The starting design is an 82-residue minibinder with three helices, modelled against a ricin B lectin domain-containing protein from Actinomycetes.

The target sequence: MRSRRSTSLLFAAAVATSAALAVSPPAQAEDAIVKLVSNQSGKCLQPASLNQGAEVIQMTCNGTRAQQWTVKFERRGVHLVNRASQFCMDAFGGATNGTPIIQWVCNDISNENWSFGLGNNLLASLVAGTRSHCIASPGPDDGLPMELRFCDGNLSQLWSRPNG

The starting binder: MSEKRKEVMEILEELLEELMESFKERMKEGEATLNIKLALYQIAGQVFEELSKENLSFIDELRDEFFDKFFKEMEEAEKEFQ

Backbone model:
């Protein structure tokens, strides 16, 4: 008797054949070090201090290593490693509105797994294994801490990645 | 089960080949390497999200093997390009 392929296997094959069509922004540096700049406030992400557990805040961009993040690819998501402190960006809680963003020792726990949007500037937490909640700037001022919000694509959730 | 595993392995081999073709071509076109890696990494992740719906016992093993190979090939291609 002829066996039937499952719908998921056929879908996966169809996805594979279309993979080459993604469009990307202009050329950037090869070393995978970036700033994370809010499209709404124009400010750069940095930790509030170099200590473990410090909140990630926005500040006027100043070119320091505290405002530089190394993008490291892992099997289950991307790590964002602060160049001044060597800690990883961490969603301190679940995938819910208001979850604080901190820095913490780099580890294999999903709280440190991030996903950049395909063809957009969203930065989603993979803490719950989905891309449902994104880093959001809560306002325009220096020193405001970042938090997760349900991804809706507004300017407060869009992050440019210029060379660090 | 071994037939299904072989079927999935063939799909993943084709996927890797296509992703690496795209990676090399987009580097030649001058696109920023980080942006290429992020785009292709997310596409591969979506394929495994769909495969996980099949509840096949061998998917996690193939996922690990796939990404280890993918990262290694991107690293090699990047070195040769530079």
């Amino acid at each position: 008797m002829r066996s039937r392929r499952s719908t998921s296997l056929l879908f996966a094959a169809a996805v594979a054949t279309s993979a080459a069509l993604a469009v990307s922004p202009p050329a950037q540096a090869e070393d995978a070090i970036v700033k994370l700049v809010s499209n709404q406030s124009g400010k750069c992400l940095q930790p509030a201090s170099l200590n473990q557990g410090a909140e990630v805040i926005q500040m006027t961009c100043n070119g320091t290593r505290a405002q530089q993040w190394t993008v490291k690819f892992e099997r289950r998501g991307v790590h964002l490693v602060n160049r001044a402190s060597q800690f990883c960006m961490d969603a301190f809680g679940g995938a819910t509105n208001g979850t604080p963003i901190i820095q913490w020792v780099c580890n294999d726990i999903s709280n440190e797994n991030w996903s950049f949007g395909l063809g957009n500037n969203l930065l989603a937490s993979l803490v719950a294994g989905t891309r449902s909640h994104c880093i959001a700037s809560p306002g325009p001022d220096d020193g405001l801490p970042m938090e997760l919000r349900f991804c809706d694509g507004n300017l407060s959730q869009l992050w440019s990645r210029p060379n660090g | 089960m071994s037939e299904k595993r072989k079927e999935v392995m063939e799909i993943l081999e084709e996927l890797l080949e296509e992703l690496m073709e795209s990676f090399k071509e987009r580097m030649k076109e001058g696109e920023a390497t980080l942006n290429i890696k992020l785009a292709l990494y997310q596409i591969a992740g979506q394929v495994f999200e769909e495969l996980s719906k099949e509840n096949l016992s061998f998917i996690d093993e193939l996922r690990d093997e796939f990404f280890d190979k993918f990262f290694k090939e991107m690293e090699e291609a990047e070195k040769e390009f530079q």

The binder's second helix lies across the target from Phe73 to Leu118 and Arg131, while its third faces the target loop carrying Arg75 and Arg76. The first two helices also touch the target's N-terminal stretch. All structures and binding effects here are computed predictions, not experimental findings. Each round makes two substitutions in the parent sequence, the best binder so far.

Round one puts lysine in place of Arg26 and tyrosine in place of Arg63, and predicted affinity falls. Position 26, on the first helix, only grazes the target either way. On the third helix, Tyr63 removes a like-charge pairing with target Arg76 and hydrogen-bonds to the backbone of target Arg75. That looks helpful, but the binder's Phe71 loses contact with target Glu74, and the contacts give no clear reason for the decline.

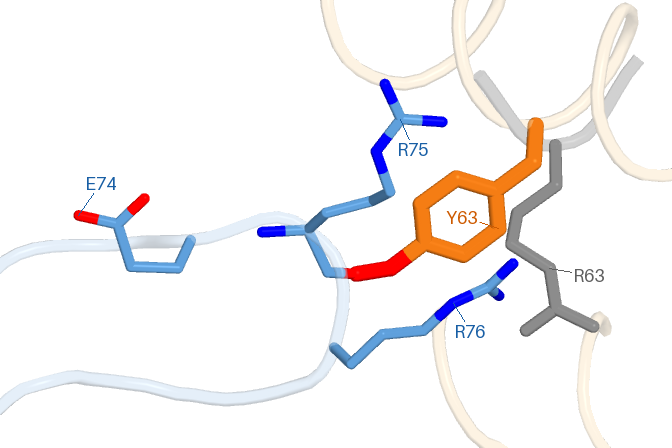
Tyrosine in place of Arg63 near target Glu74, Arg75 and Arg76, with the old side chain gray, the new one orange and the target's residues blue. These views use one predicted model apiece and draw its polar contacts as dashes; only those that persist from model to model count as bonds in the text.

Next comes aspartate in place of both Ala32 and Gln42, and this variant is predicted to bind far tighter than its parent. Asp32, in a loop, makes no lasting contact. On the second helix, Asp42 keeps the glutamine's contacts with target Leu118 and adds a hydrogen bond to target Ser115 and a salt bridge to target Arg131. A short acid seems well suited to a spot between a hydroxyl and a positive charge, though the binder also shifts and neither substitution is tested alone. Both enter the parent sequence.

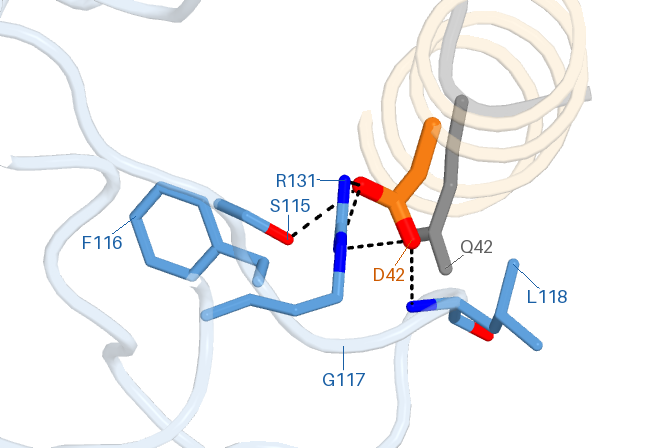
Aspartate in place of Gln42, with target Ser115, Leu118 and Arg131.

In the model, isoleucine in place of Leu38 with leucine in place of Tyr41 leaves the binder far worse at binding. Both sit on the second helix. Ile38 keeps the same target partners: Phe73, Phe116 and Arg161. Tyr41, however, rested against target Phe73, Gly77 and Val78 and hydrogen-bonded to the backbone of Glu74 and Gly77, whereas leucine reaches only Phe73. Losing the ring and its hydroxyl is the likelier cause.

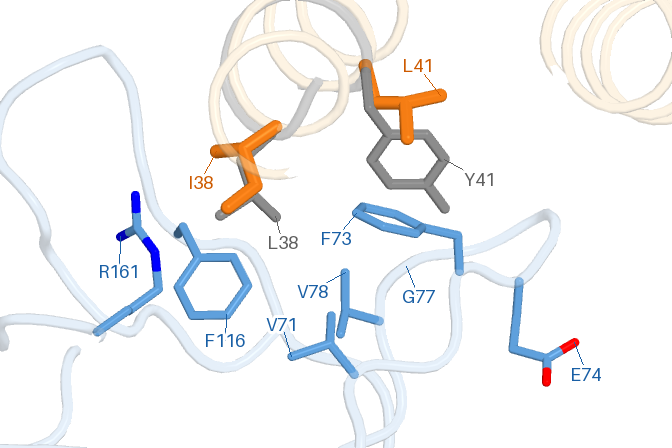
Isoleucine in place of Leu38 and leucine in place of Tyr41, with target Phe73, Gly77, Val78 and Phe116.

With asparagine in place of Asp42 and alanine in place of Asp64, predicted binding gets worse. Asn42 still hydrogen-bonds to target Ser115 but has no charge to pair with target Arg131. Ala64, on the third helix, touches target Arg75 where the aspartate formed a salt bridge. Either lost charge pair could be responsible.

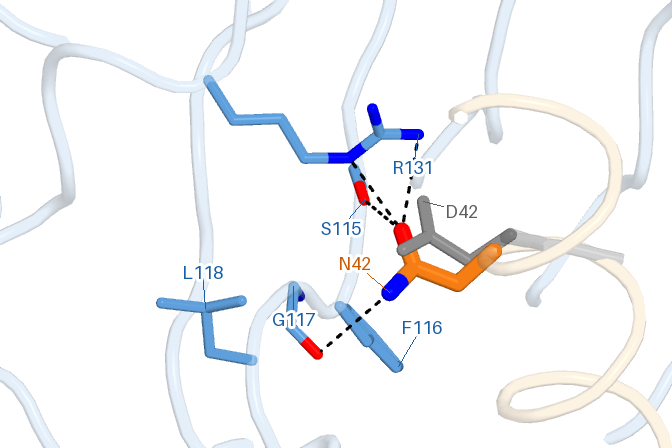
Asparagine in place of Asp42, with target Ser115, Gly117 and Arg131.

Tyrosine in place of Asp42 together with methionine in place of Phe71 is roughly neutral for predicted binding. Tyr42 gives up the salt bridge but lies against target Gly117, Leu118 and Arg131, with a backbone hydrogen bond to the last. On the third helix, Met71 extends from target Phe73 to Glu74 and Arg75 as well. Broader packing in a shifted pose may offset the missing charge. The parent sequence stays.

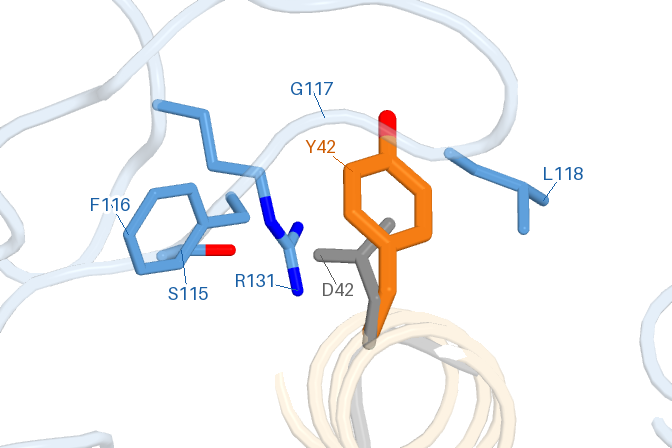
Tyrosine in place of Asp42 near target Gly117, Leu118 and Arg131, with the old binder overlaid on the new pose.

For the variant with glutamine in place of Ala39 and lysine in place of Glu49, both on the second helix, computed affinity drops sharply. Gln39 adds a hydrogen bond to the backbone of target Leu118. Lys49, though, loses the glutamate's salt bridge to target Arg131, and the binder's Gln46 lets go of that arginine too. Reversing a charge beside a positive residue plausibly outweighs the new bond.

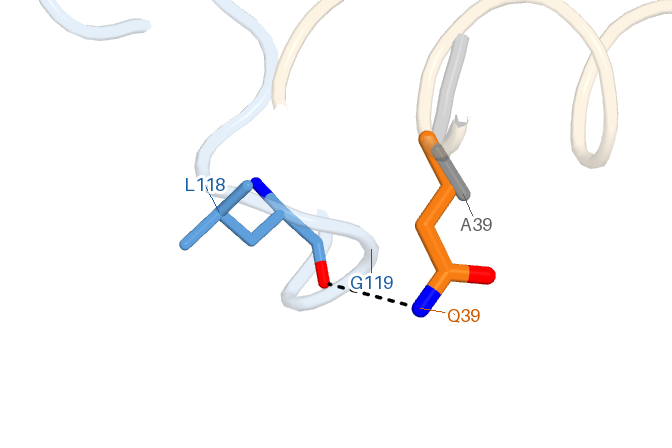
Glutamine in place of Ala39 near target Leu118 and Gly119, with the old binder overlaid on the new pose.

Put arginine in place of Tyr41 and isoleucine in place of Glu75, and the variant is expected to bind far more weakly. The model cannot place it reliably, so its contacts are unknown. In the parent, Glu75 on the third helix touches target Gln28 and hydrogen-bonds to the backbone of target Ala29. Those contacts may matter, as may trading the well-seated tyrosine for a positive charge near the target's arginine loop.

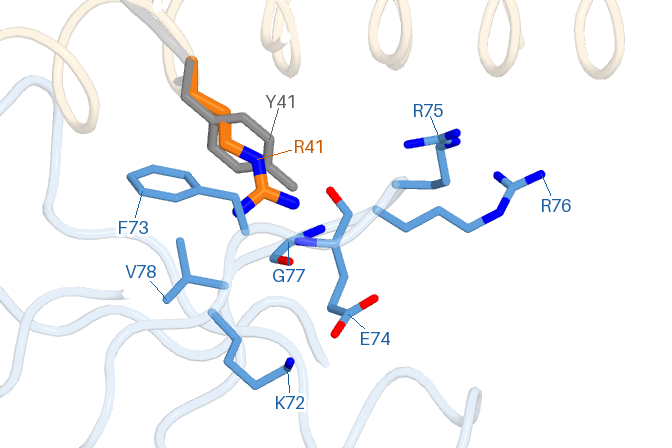
Arginine in place of Tyr41 near target Phe73 through Val78, with the variant overlaid on the earlier design's pose.

Glutamate in place of Ala39 with leucine in place of Gly45 appears, in the model, to make a better binder. Glu39 only brushes target Leu118, which the alanine rested against. Gly45, also on the second helix, had no stable contact, while leucine reaches target Arg76 and Gly77 as the pose shifts. Filling that space is the likelier benefit, and leucine also favors a helix more than glycine does. Both substitutions join the parent sequence.

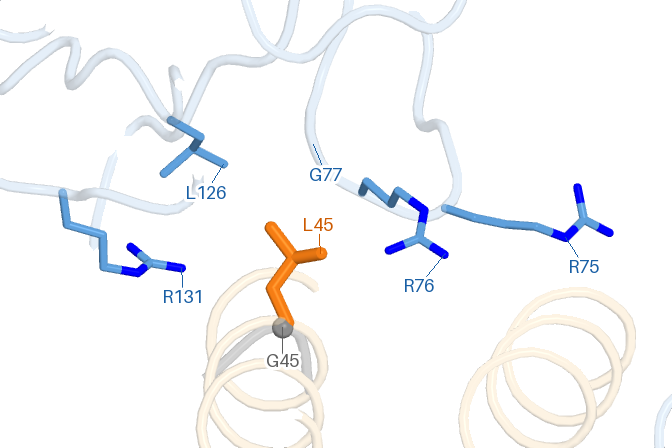
Leucine in place of Gly45 near target Arg76 and Gly77, with the old binder overlaid on the new pose.

When it comes to phenylalanine in place of Leu34 and isoleucine in place of Glu49, predicted binding weakens. Near the start of the second helix, Phe34 keeps the leucine's contacts with target Ala32 and Phe73 and adds target Val34 and Val71. Ile49 still touches target Arg131 but cannot form a salt bridge. The lost charge pair may cost more than the extra packing returns, or the ring itself may fit poorly.

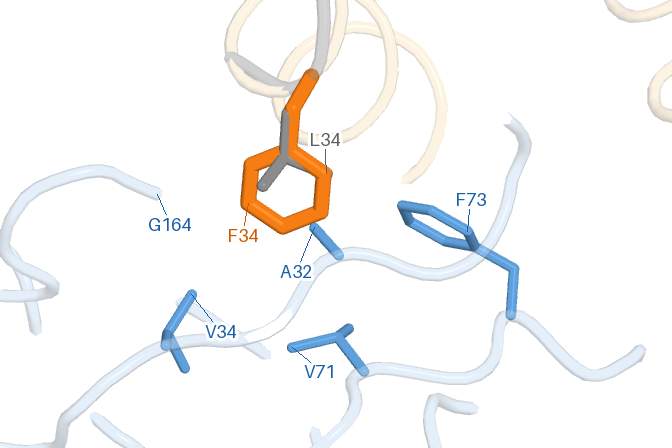
Phenylalanine in place of Leu34 near target Ala32, Val34, Val71 and Phe73, with the old binder overlaid on the new pose.

Threonine in place of Tyr41 with aspartate in place of Gln46 is computed to be detrimental. Thr41 retains only target Phe73 and loses both backbone hydrogen bonds. Asp46, further along the helix, gains a salt bridge to target Arg131, but the binder's Glu49 loses its own. The arginine seems merely to change partners, leaving little to make up for the tyrosine.

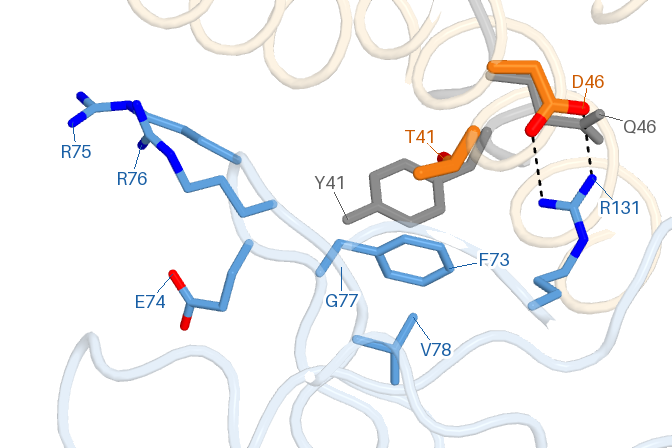
Threonine in place of Tyr41 and aspartate in place of Gln46, with target Phe73, Gly77 and Arg131.

With tryptophan in place of Glu13 and phenylalanine in place of Leu34, modelled affinity falls. Position 13, on the first helix, stays clear of the target. Phe34 again picks up target Val71 in a shifted pose. Since Glu49 is unchanged this time, suspicion of the larger ring grows, although the tryptophan could act indirectly.

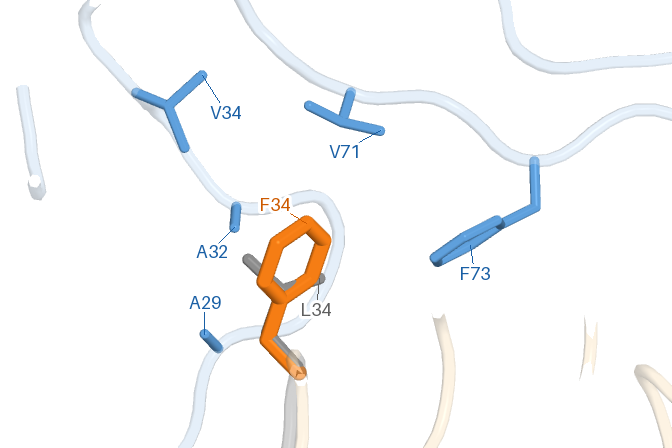
Phenylalanine in place of Leu34 near target Ala32, Val71 and Phe73, with the old binder overlaid on the new pose.

A variant with asparagine in place of Leu15 and glutamine in place of Asp42 is predicted to bind far more weakly than the parent. Gln42 keeps the hydrogen bond to target Ser115 and touches target Leu118, but the salt bridge to Arg131 is gone. This mirrors the earlier gain with aspartate. Position 15 has no steady target contact, though a polar residue there might unsettle the binder's fold.

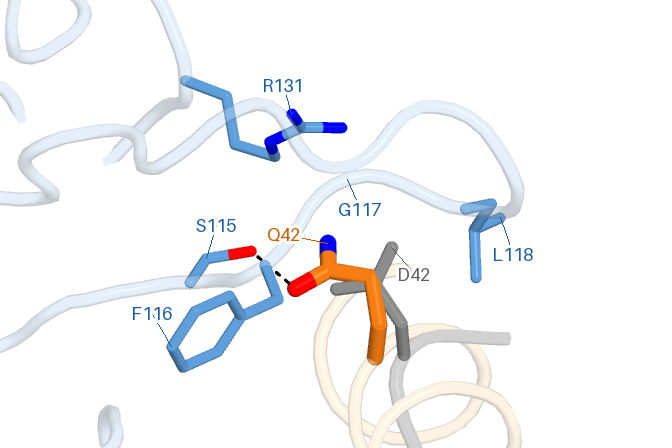
Glutamine in place of Asp42, with target Ser115, Leu118 and Arg131.

Tryptophan in place of Leu12 with tyrosine in place of Asp42 leaves the modelled binder worse at holding the target. Position 12, on the first helix, contacts the target in neither form. Tyr42 lies against target Gly117, Leu118 and Arg131, without the aspartate's polar bonds or the backbone hydrogen bond it made before. The binder's Leu45 and Gln46 also lose contacts. Tyrosine broke even earlier, so its value may depend on the accompanying residues.

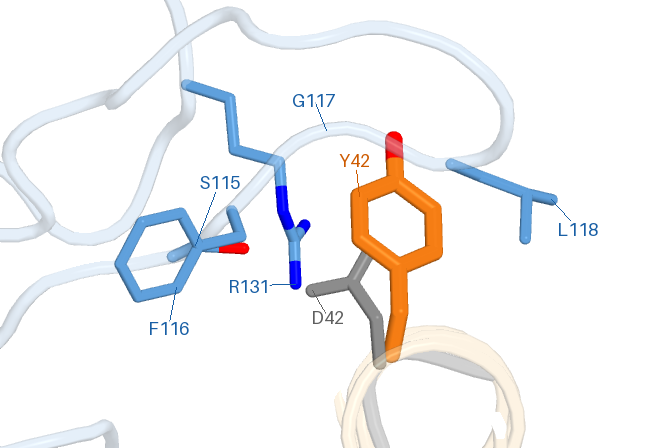
Tyrosine in place of Asp42, with target Gly117, Leu118 and Arg131.

Now take valine in place of Met9 and aspartate in place of Arg63: predicted binding gets worse. Position 9, on the first helix, has no lasting target contact. Asp63 turns a like-charge pairing with target Arg76 into a salt bridge, but gives up the arginine's packing against target Arg75 and Arg76. The binder's Tyr41 and Leu45 each lose a contact on that loop too. As with tyrosine at 63, relieving the apparent repulsion does not guarantee a gain.

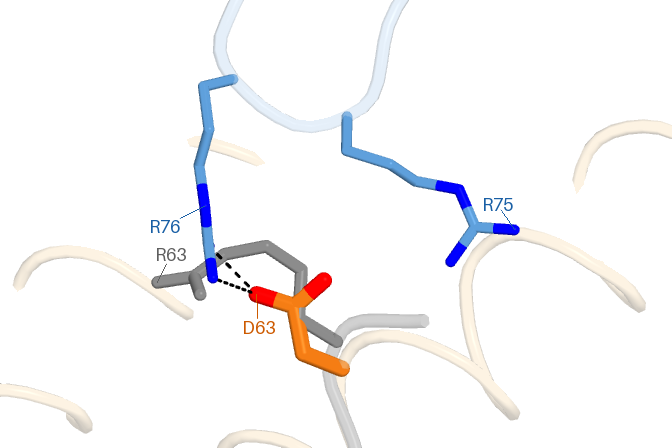
Aspartate in place of Arg63, with target Arg75 and Arg76.

Alanine in place of Leu45 with lysine in place of Glu75 is strongly detrimental to predicted binding. Ala45 loses the leucine's contacts with target Arg76 and Gly77 and only skims target Arg131. Glu75 hardly touched the target in this parent, and Lys75 makes no stable contact. Lost bulk at 45 is the more direct explanation, although the charge reversal may contribute.

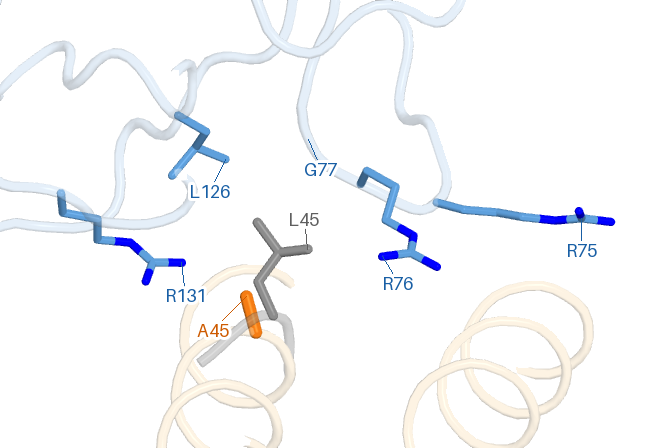
Alanine in place of Leu45, with target Arg76, Gly77 and Arg131.

The best design overall comes from round eight and carries Asp32, Glu39, Asp42 and Leu45. It is predicted to bind far better than the start, with a confidently modelled interface.

Its sequence: MSEKRKEVMEILEELLEELMESFKERMKEGEDTLNIKLELYDIALQVFEELSKENLSFIDELRDEFFDKFFKEMEEAEKEFQ

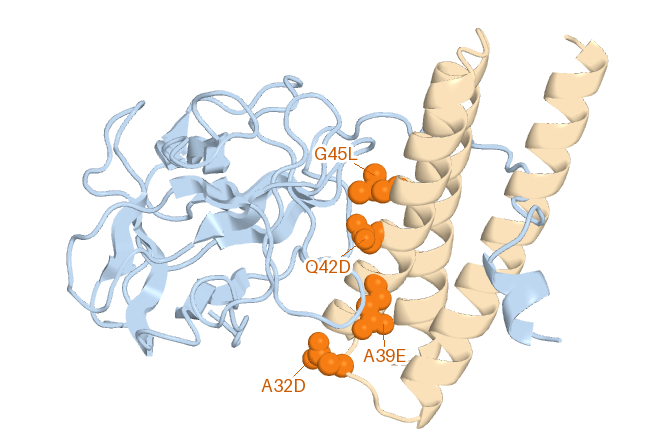
The final complex, with the target pale blue, the binder pale orange and side chains that differ from the start as orange spheres.

Bearing in mind that every substitution came with a partner, the predictions favor a second helix that mixes hydrophobic packing with well-placed acids. Tyrosine at binder position 41 covers target Phe73 and Val78 while bonding to the loop backbone between them. Leucines at 34 and 38 also meet target Phe73, and leucine at 45 reaches target Arg76 and Gly77. Aspartate at 42 and glutamate at 49 pair with target Arg131. On the third helix, Asp60, Asp64 and Asp68 pair with the target's Arg75 and Arg76, while Arg63 packs against both despite its charge.

The predictions discourage replacing Tyr41 or Arg63, shrinking Leu45, enlarging Leu34 to phenylalanine, putting a neutral amide at 42 or removing the negative charge at 49. An added contact counts for little here if an established one is lost along the way.